Designing a minibinder against a nucleotidyltransferase domain-containing protein

The target is a nucleotidyltransferase domain-containing protein from Bacteroidota.

Target sequence: MDLISQNISQIRALCDQYHVRYLFAFGSAVRNDLKAGSDVDFLVDFESSDPIIYSDNYFALKFNLQQLFDRPIDLLEMKALSNQFIKQRIDQTKVLVYGRGN

Starting binder: QPDRAIVTIRRSPNRPGYYTVTAEFIDETGEDPDADAPEVLEVEATRSEADVLARLVQVGPRQGGLRLARRVFRRFAALVALEEQ

Co-folded model of the target and the binder:
């Protein structure tokens, strides 16, 4: 059972608390090849676009996920992905962790 | 003259993949009773965190908005300092 599945209820509670619209996991956490001390990679989209609210929620989510996994978290923004090569690789491997299919 | 922040982002010399983000918060009006001397905050951040911080301090010149932005930046810097102990 991988780290995401082991903590899914807590992850979803954090996403609800900090007004996450979508959260995806990608990289080594999804592939079950996470090395000791490796970052856990997430891709996030938030409900609010207000920079103050957004930043507060971004950092709160990041630090709570770090506490939960007891390791560094790389929390990437969906709206900041501009490199198409990197975007394609994430899109090919990402797994939905939180969010509604509208 | 509105309040403003000056943000500098450069690669960390000691932590690959990290950036040193320096923000100087300047009270241009002198009308904020909570304003002190210019405050400089510095933190080591990943690229994603640096992008969020840069956007936060580019909220634009408006009173109150920059004060809130400074508070968020200060909170993040304090949390990072705790992790590095």
């Amino acid at each position: 059972m991988d780290l995401i599945s082991q903590n899914i209820s807590q992850i979803r509670a954090l996403c609800d608390q900090y007004h996450v619209r979508y959260l995806f996991a990608f990289g080594s956490a999804v592939r079950n090849d996470l090395k000791a001390g490796s970052d856990v990679d997430f891709l996030v989209d938030f409900e609010s676009s207000d920079p103050i609210i957004y930043s507060d929620n971004y950092f709160a989510l990041k630090f709570n996920l770090q506490q939960l996994f007891d390791r560094p978290i790389d929390l990437l923004e969906m709206k900041a992905l501009s490199n198409q090569f990197i975007k394609q690789r994430i899109d090919q491997t990402k797994v939905l962790v939180y969010g509604r299919g509208n | 003259q509105p309040d403003r922040a000056i943000v500098t982002i450069r690669r960390s010399p000691n932590r690959p993949g990290y950036y040193t983000v320096t923000a100087e918060f300047i009270d241009e009006t002198g009308e904020d009773p909570d304003a002190d001397a210019p405050e400089v905050l510095e933190v080591e951040a990943t690229r994603s965190e640096a992008d969020v911080l840069a956007r936060l301090v580019q909220v634009g010149p408006r009173q109150g908005g920059l004060r809130l932005a400074r508070r968020v930046f200060r909170r993040f810097a304090a949390l990072v300092a705790l992790e590095e102990q």

All structures and outcomes here are computed predictions, plausible but never checked by measurement.

Candidate 1. With the starting binder as the baseline, what does S to N at position 12, in a loop, do?

Result: The substitution is predicted to be neutral. Neither small polar side chain makes lasting contact with the target. The baseline changes only when a candidate comes out ahead, so S12 stays.

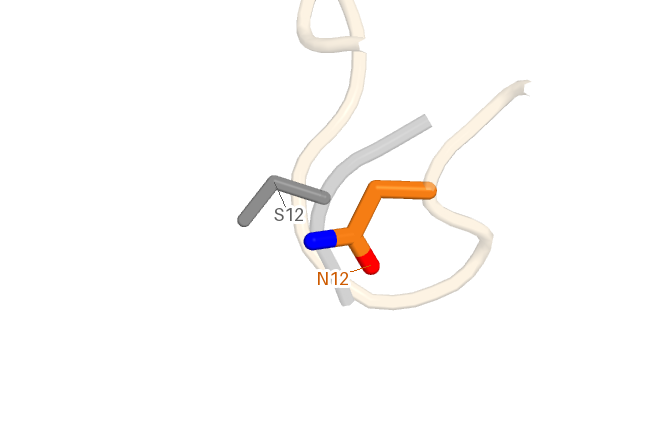
S to N at position 12, with no target residue near enough to draw; close-ups show old side chains gray, new ones orange and target residues blue. Each close-up shows one of several predicted models, with close polar atoms joined by dashes; the text follows the consensus of the predictions, so the two can differ.

Candidate 2. How does the binder fare with V to T at position 52 and L to R at position 56, in its first helix, plus E to R at position 83, in its second?

Result: It comes out behind in the prediction. In the baseline, V52 rests against target S55, Y58, F59 and E77, L56 meets target I52 and S55, and E83 hydrogen-bonds to target Q66. The candidate cannot be placed reliably, perhaps because nonpolar packing residues turn polar.

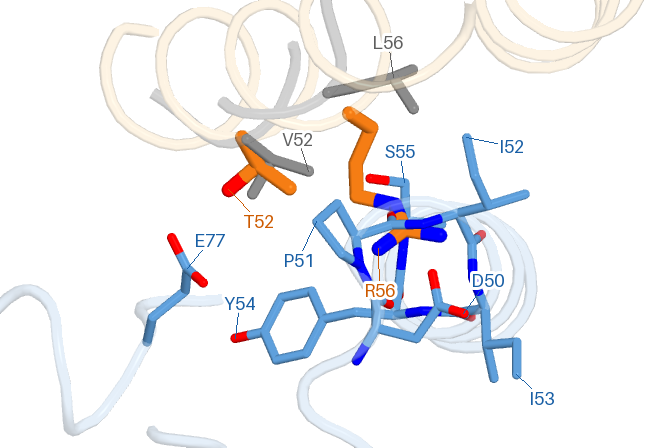
V to T at position 52 and L to R at position 56, overlaid on the baseline pose near target I52, S55 and E77.

Candidate 3. What follows from R to Y at position 55, in the first helix, and E to Y at position 83?

Result: The pair is disfavored by the calculation, and its binding mode is uncertain. Tyrosine lacks the charge for the salt bridge from binder R55 to target E77, and the hydrogen bond to target Q66 is also at risk. Either could matter.

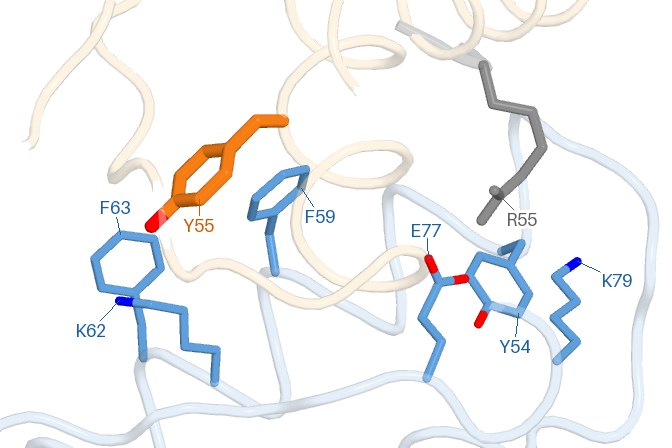
R to Y at position 55, overlaid on the baseline pose near target Y54, E77 and K79.

Candidate 4. What about V to E at position 52, R to M at position 55 and V to F at position 80, the last in the second helix?

Result: Predicted affinity is lower, with no dependable placement. Binder V52 and R55 both meet target E77 in the baseline, while V80 has no steady partner. Adding an acid near E77 while removing its positive partner plausibly causes repulsion.

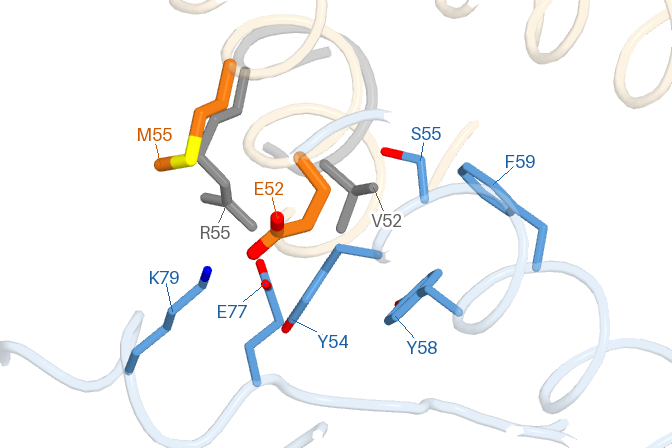
V to E at position 52 and R to M at position 55, overlaid on the baseline pose near target Y58, F59 and E77.

Candidate 5. What does V to R at position 52 do alone?

Result: It is predicted to be deleterious. Arginine might seem a good partner for target E77, but no reliable complex emerges. Valine also lies against the rings of target Y58 and F59, which suggests that the site prefers a compact nonpolar side chain to a long charged one.

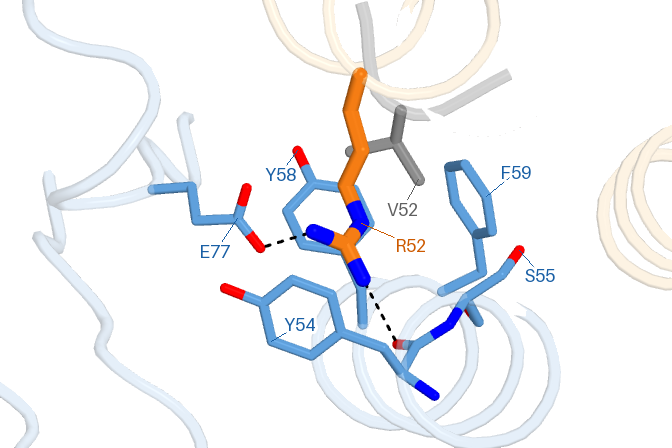
V to R at position 52, with target Y58, F59 and E77.

Candidate 6. How does L to S at position 79, in the second helix, compare with the baseline?

Result: Predicted affinity is lower, and the binder's position becomes uncertain. Binder L79 leans on target F63, and a short polar serine probably cannot cover that ring as leucine does.

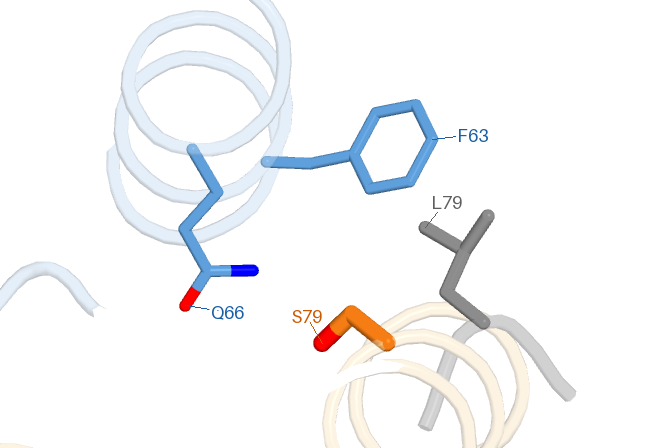
L to S at position 79, with target F63 and Q66.

Candidate 7. What happens when V to R at position 52 accompanies R to G at position 75, in the second helix?

Result: The calculation disfavors the pair and finds no trustworthy pose. Besides replacing the valine against target Y58 and F59, it removes the salt bridge from binder R75 to target D56. Glycine may also loosen the helix.

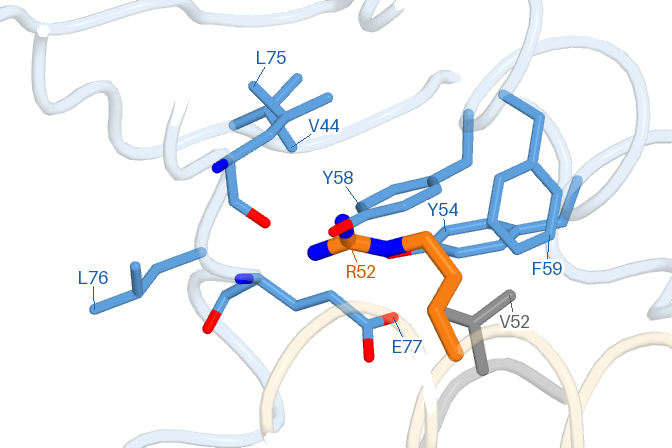
V to R at position 52, overlaid on the baseline pose near target Y58, F59 and E77.

Candidate 8. What is the effect of E to P at position 49, in the first helix, with L to A at position 56 and L to I at position 79?

Result: The candidate comes out behind in the prediction, without a settled placement. Binder E49 lies along target Y58 and F59 and pairs with target K62. Proline lacks that charge and can distort a helix, alanine offers less surface to target I52, and isoleucine may fit target F63 differently. Their effects cannot be separated.

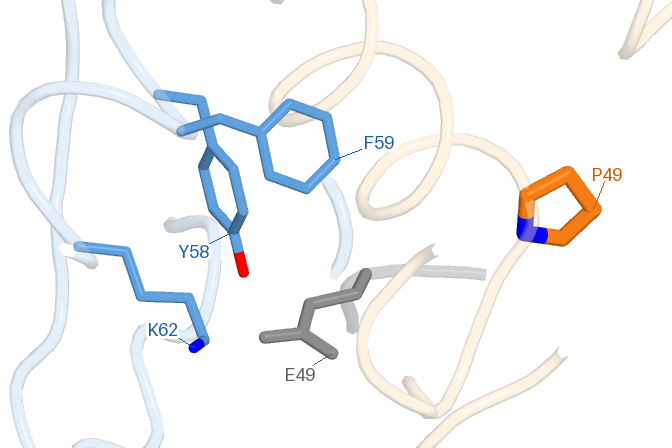
E to P at position 49, overlaid on the baseline pose near target Y58, F59 and K62.

Candidate 9. Where do V to R at position 52, R to N at position 75 and V to W at position 80 lead?

Result: Together they are predicted to be deleterious, and the pose is unresolved. Asparagine cannot keep the salt bridge to target D56, and tryptophan adds bulk where valine has no stable contact. Binder R52, already disfavored alone, may be explanation enough.

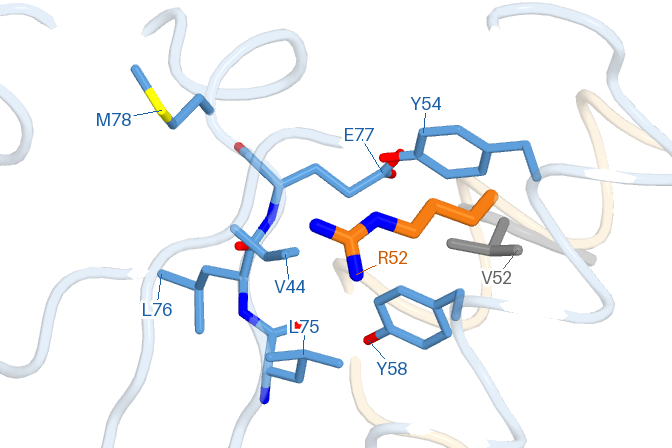
V to R at position 52, overlaid on the baseline pose near target Y54, Y58 and E77.

Candidate 10. What comes of R to A at position 55, together with V to L at position 72 and R to L at position 75 in the second helix?

Result: Predicted affinity is lower, and no convincing complex forms. The arginines that pair with target E77 and D56 are both gone, and a larger residue replaces the valine against target S55 and D56. Added nonpolar surface apparently does not make up for matched charges.

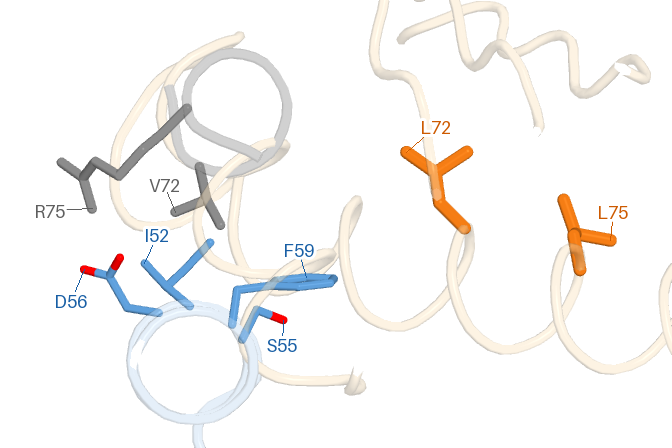
V to L at position 72 and R to L at position 75, overlaid on the baseline pose near target I52, S55 and D56.

Candidate 11. How does the binder respond to P to A at position 33, in a loop, E to T at position 42, in the third strand, and E to M at position 83?

Result: It comes out far ahead in the prediction, and all three substitutions enter the baseline. Binder positions 33 and 42 make no steady target contact before or after. Position 83 trades its hydrogen bond to target Q66 for packing against target F63, and binder V59 gains contact with target I52. Flexible, nonpolar methionine suits an aromatic surface and is a plausible contributor, although it is not tested alone.

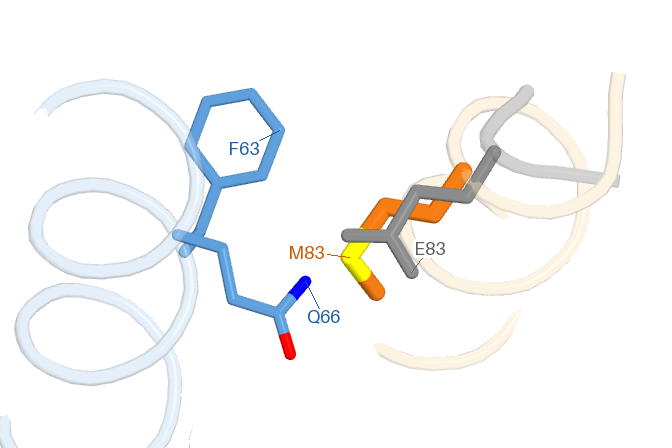
E to M at position 83, with target F63 and Q66.

Candidate 12. What results from E to D at position 24, in the second strand, and D to E at position 51, in the first helix?

Result: The pair is strongly favored by the calculation and joins the baseline. Position 24 stays out of the interface. Binder D51 sits near the like charge of target E77, whereas E51 only grazes target A80. The binder shifts, so that its S48 hydrogen-bonds to target D74 and meets target L76. Binder E49 gains packing with target Y58 and loses it with K62, while binder V52 leaves target S55 and F59. Eased repulsion may allow the shift, but neither substitution is isolated.

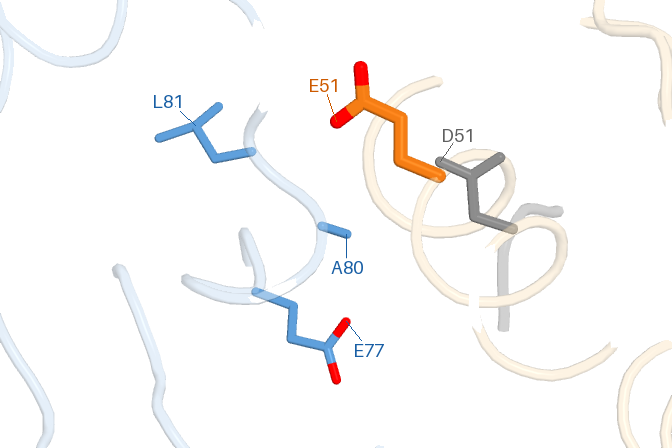
D to E at position 51, with target E77, A80 and L81.

Candidate 13. What does P to L at position 61, in the first helix, do?

Result: It is predicted to be beneficial and is carried forward. Neither residue holds a target contact, yet packing appears between binder L56 and target S55, binder V59 and target P51, and binder R71 and target I52. Leucine suits a helix better than proline and may help position these residues.

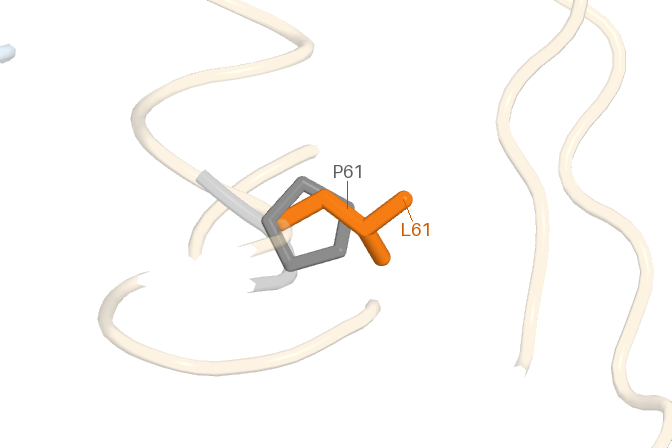
P to L at position 61, with no target residue near enough to draw.

Candidate 14. What about V to D at position 52, Q to H at position 63, also in the first helix, and M to G at position 83?

Result: Predicted affinity is far lower, with no reliable placement. Aspartate brings negative charge to where valine meets target Y58 and E77. Glycine removes a methionine side chain that now spans target F59, K62, F63 and Q66. Both look costlier than replacing binder Q63, which merely brushes target D50 and P51.

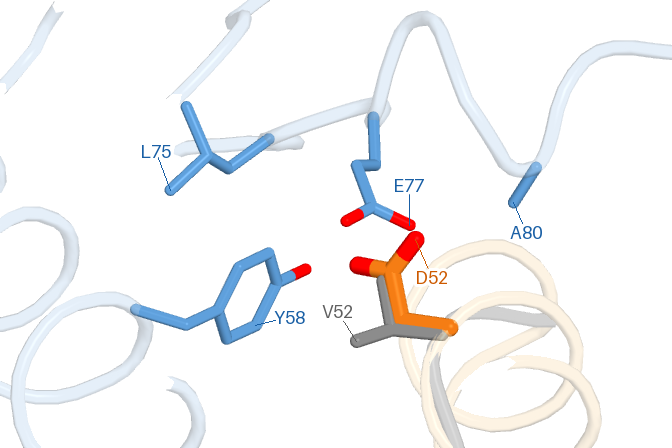
V to D at position 52, overlaid on the baseline pose near target Y58 and E77.

Candidate 15. How does R to L at position 71, in the second helix, fare?

Result: It is about level in the prediction and is not kept. Both side chains lie against target I52, so the charge seems dispensable. Binder L56 gains contact with target P51, and binder Q63 hydrogen-bonds to the backbone of target S49, but binder R55 loses its hydrogen bond to target Y54.

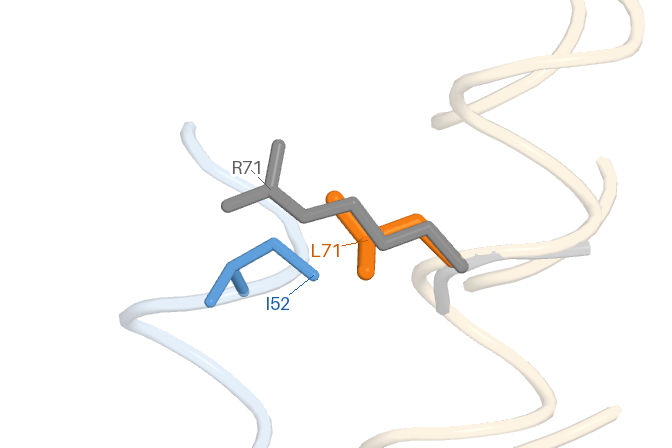
R to L at position 71, with target I52.

Candidate 16. What is the effect of F to Y at position 76, in the second helix?

Result: The calculation disfavors it. Either ring rests on target F59, but binder M83 loses contact with target Q66. The added hydroxyl may be awkward in a nonpolar patch, though the contacts do not fully explain the outcome.

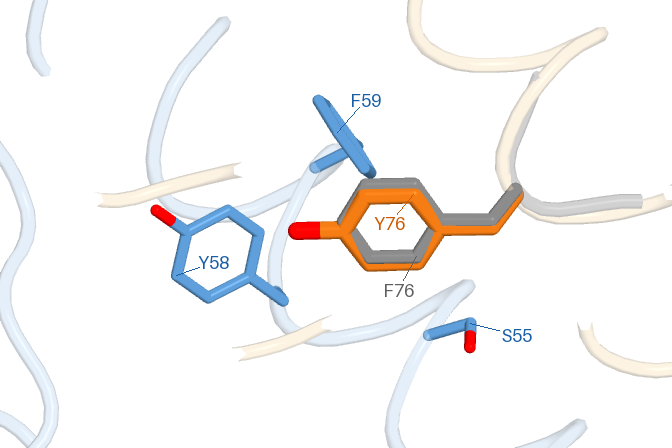
F to Y at position 76, with target S55, Y58 and F59.

Candidate 17. What follows from R to E at position 55, with L to Y at position 68 and V to W at position 72 in the second helix?

Result: The candidate comes out far behind in the prediction and cannot be placed with confidence. Binder R55 pairs with target E77, hydrogen-bonds to target Y54 and lies against target K79 and A80, so reversing its charge probably hurts. Large rings may also crowd target P51 and I52, which binder V72 contacts and L68 skims.

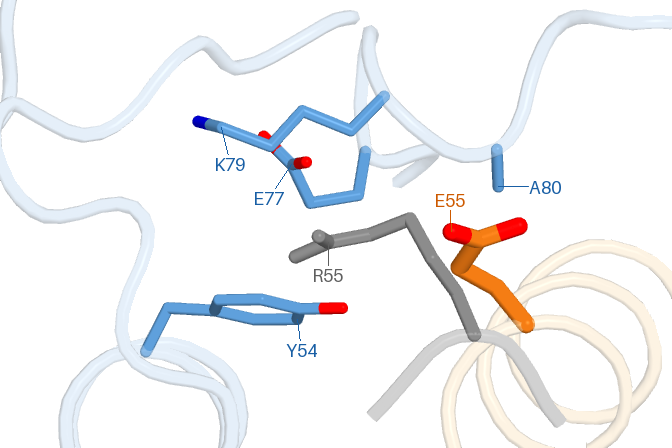
R to E at position 55, with target Y54, E77, K79 and A80.

Candidate 18. What happens with L to K at position 68 and V to T at position 72?

Result: The pair is predicted to be neutral, so the baseline stands. Binder K68 forms a salt bridge with target D50 and, like binder L56, gains packing against target P51. Binder T72 keeps target P51 but loses I52. The gains and the loss may cancel.

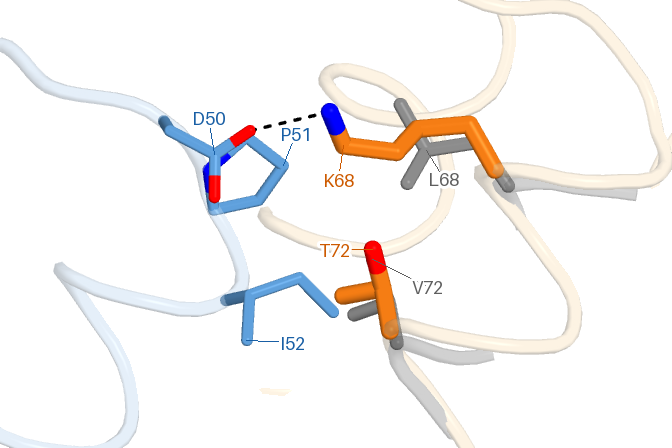
L to K at position 68 and V to T at position 72, with target D50, P51 and I52.

Candidate 19. Where do E to W at position 49, F to I at position 76 and V to F at position 80 lead?

Result: They are strongly disfavored by the calculation. All three original residues touch target F59, and binder E49 also pairs with target K62. The candidate adopts a different pose, with its W49 against target S48 through P51 and Y54, its F80 on target P51, and its I76 without a steady partner. Reshaping so much of the surface facing F59 probably undermines the original fit.

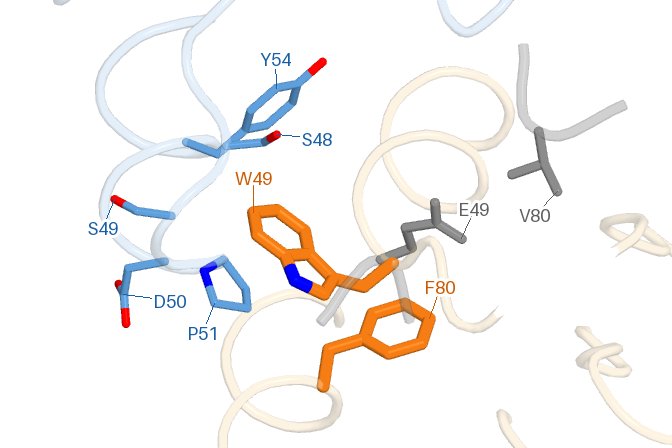
E to W at position 49 and V to F at position 80, with the old binder overlaid on the new pose near target D50, P51 and Y54.

The best design is candidate 13, which includes the substitutions of candidates 11 and 12 and has far higher predicted affinity than the start.

Final binder: QPDRAIVTIRRSPNRPGYYTVTADFIDETGEDADADAPEVLTVEATRSEAEVLARLVQVGLRQGGLRLARRVFRRFAALVALMEQ

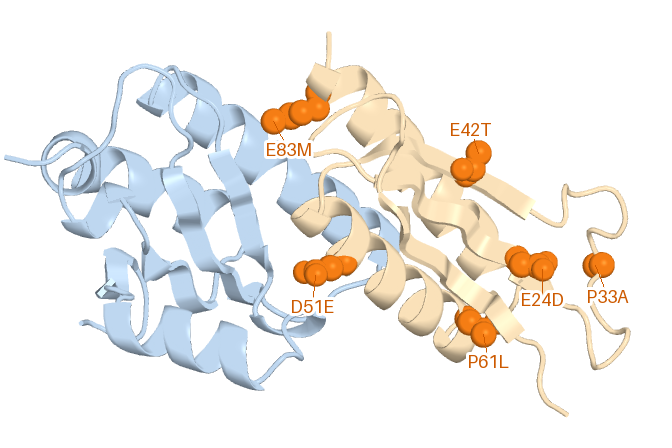
The final complex, with the target pale blue, the binder pale orange and side chains that differ from the start as orange spheres.

The predictions favor two helices that cover the target's exposed nonpolar residues. Compact binder V52 meets target Y58, while binder F76, L79, V80 and M83 gather around target F59, the methionine also reaching F63. Binder L56 covers target Y54 and S55, and binder V59, R71 and V72 cover the patch at target P51 and I52.

Around this packing they favor matched polar partners: binder E49 for target K62, binder R55 for target E77, binder R75 for target D56, and the hydroxyl of binder S48 for target D74. Residues with little direct contact can matter too. Leucine is preferred to proline at binder position 61, and glutamate at 51 is favored together with aspartate at 24.

The clearest things to avoid in the binder are arginine at 52, serine at 79 and tyrosine at 76, each disfavored alone. Combined substitutions also argue, less directly, against other polar residues at 52, extra bulk at 72, and giving up the salt bridges.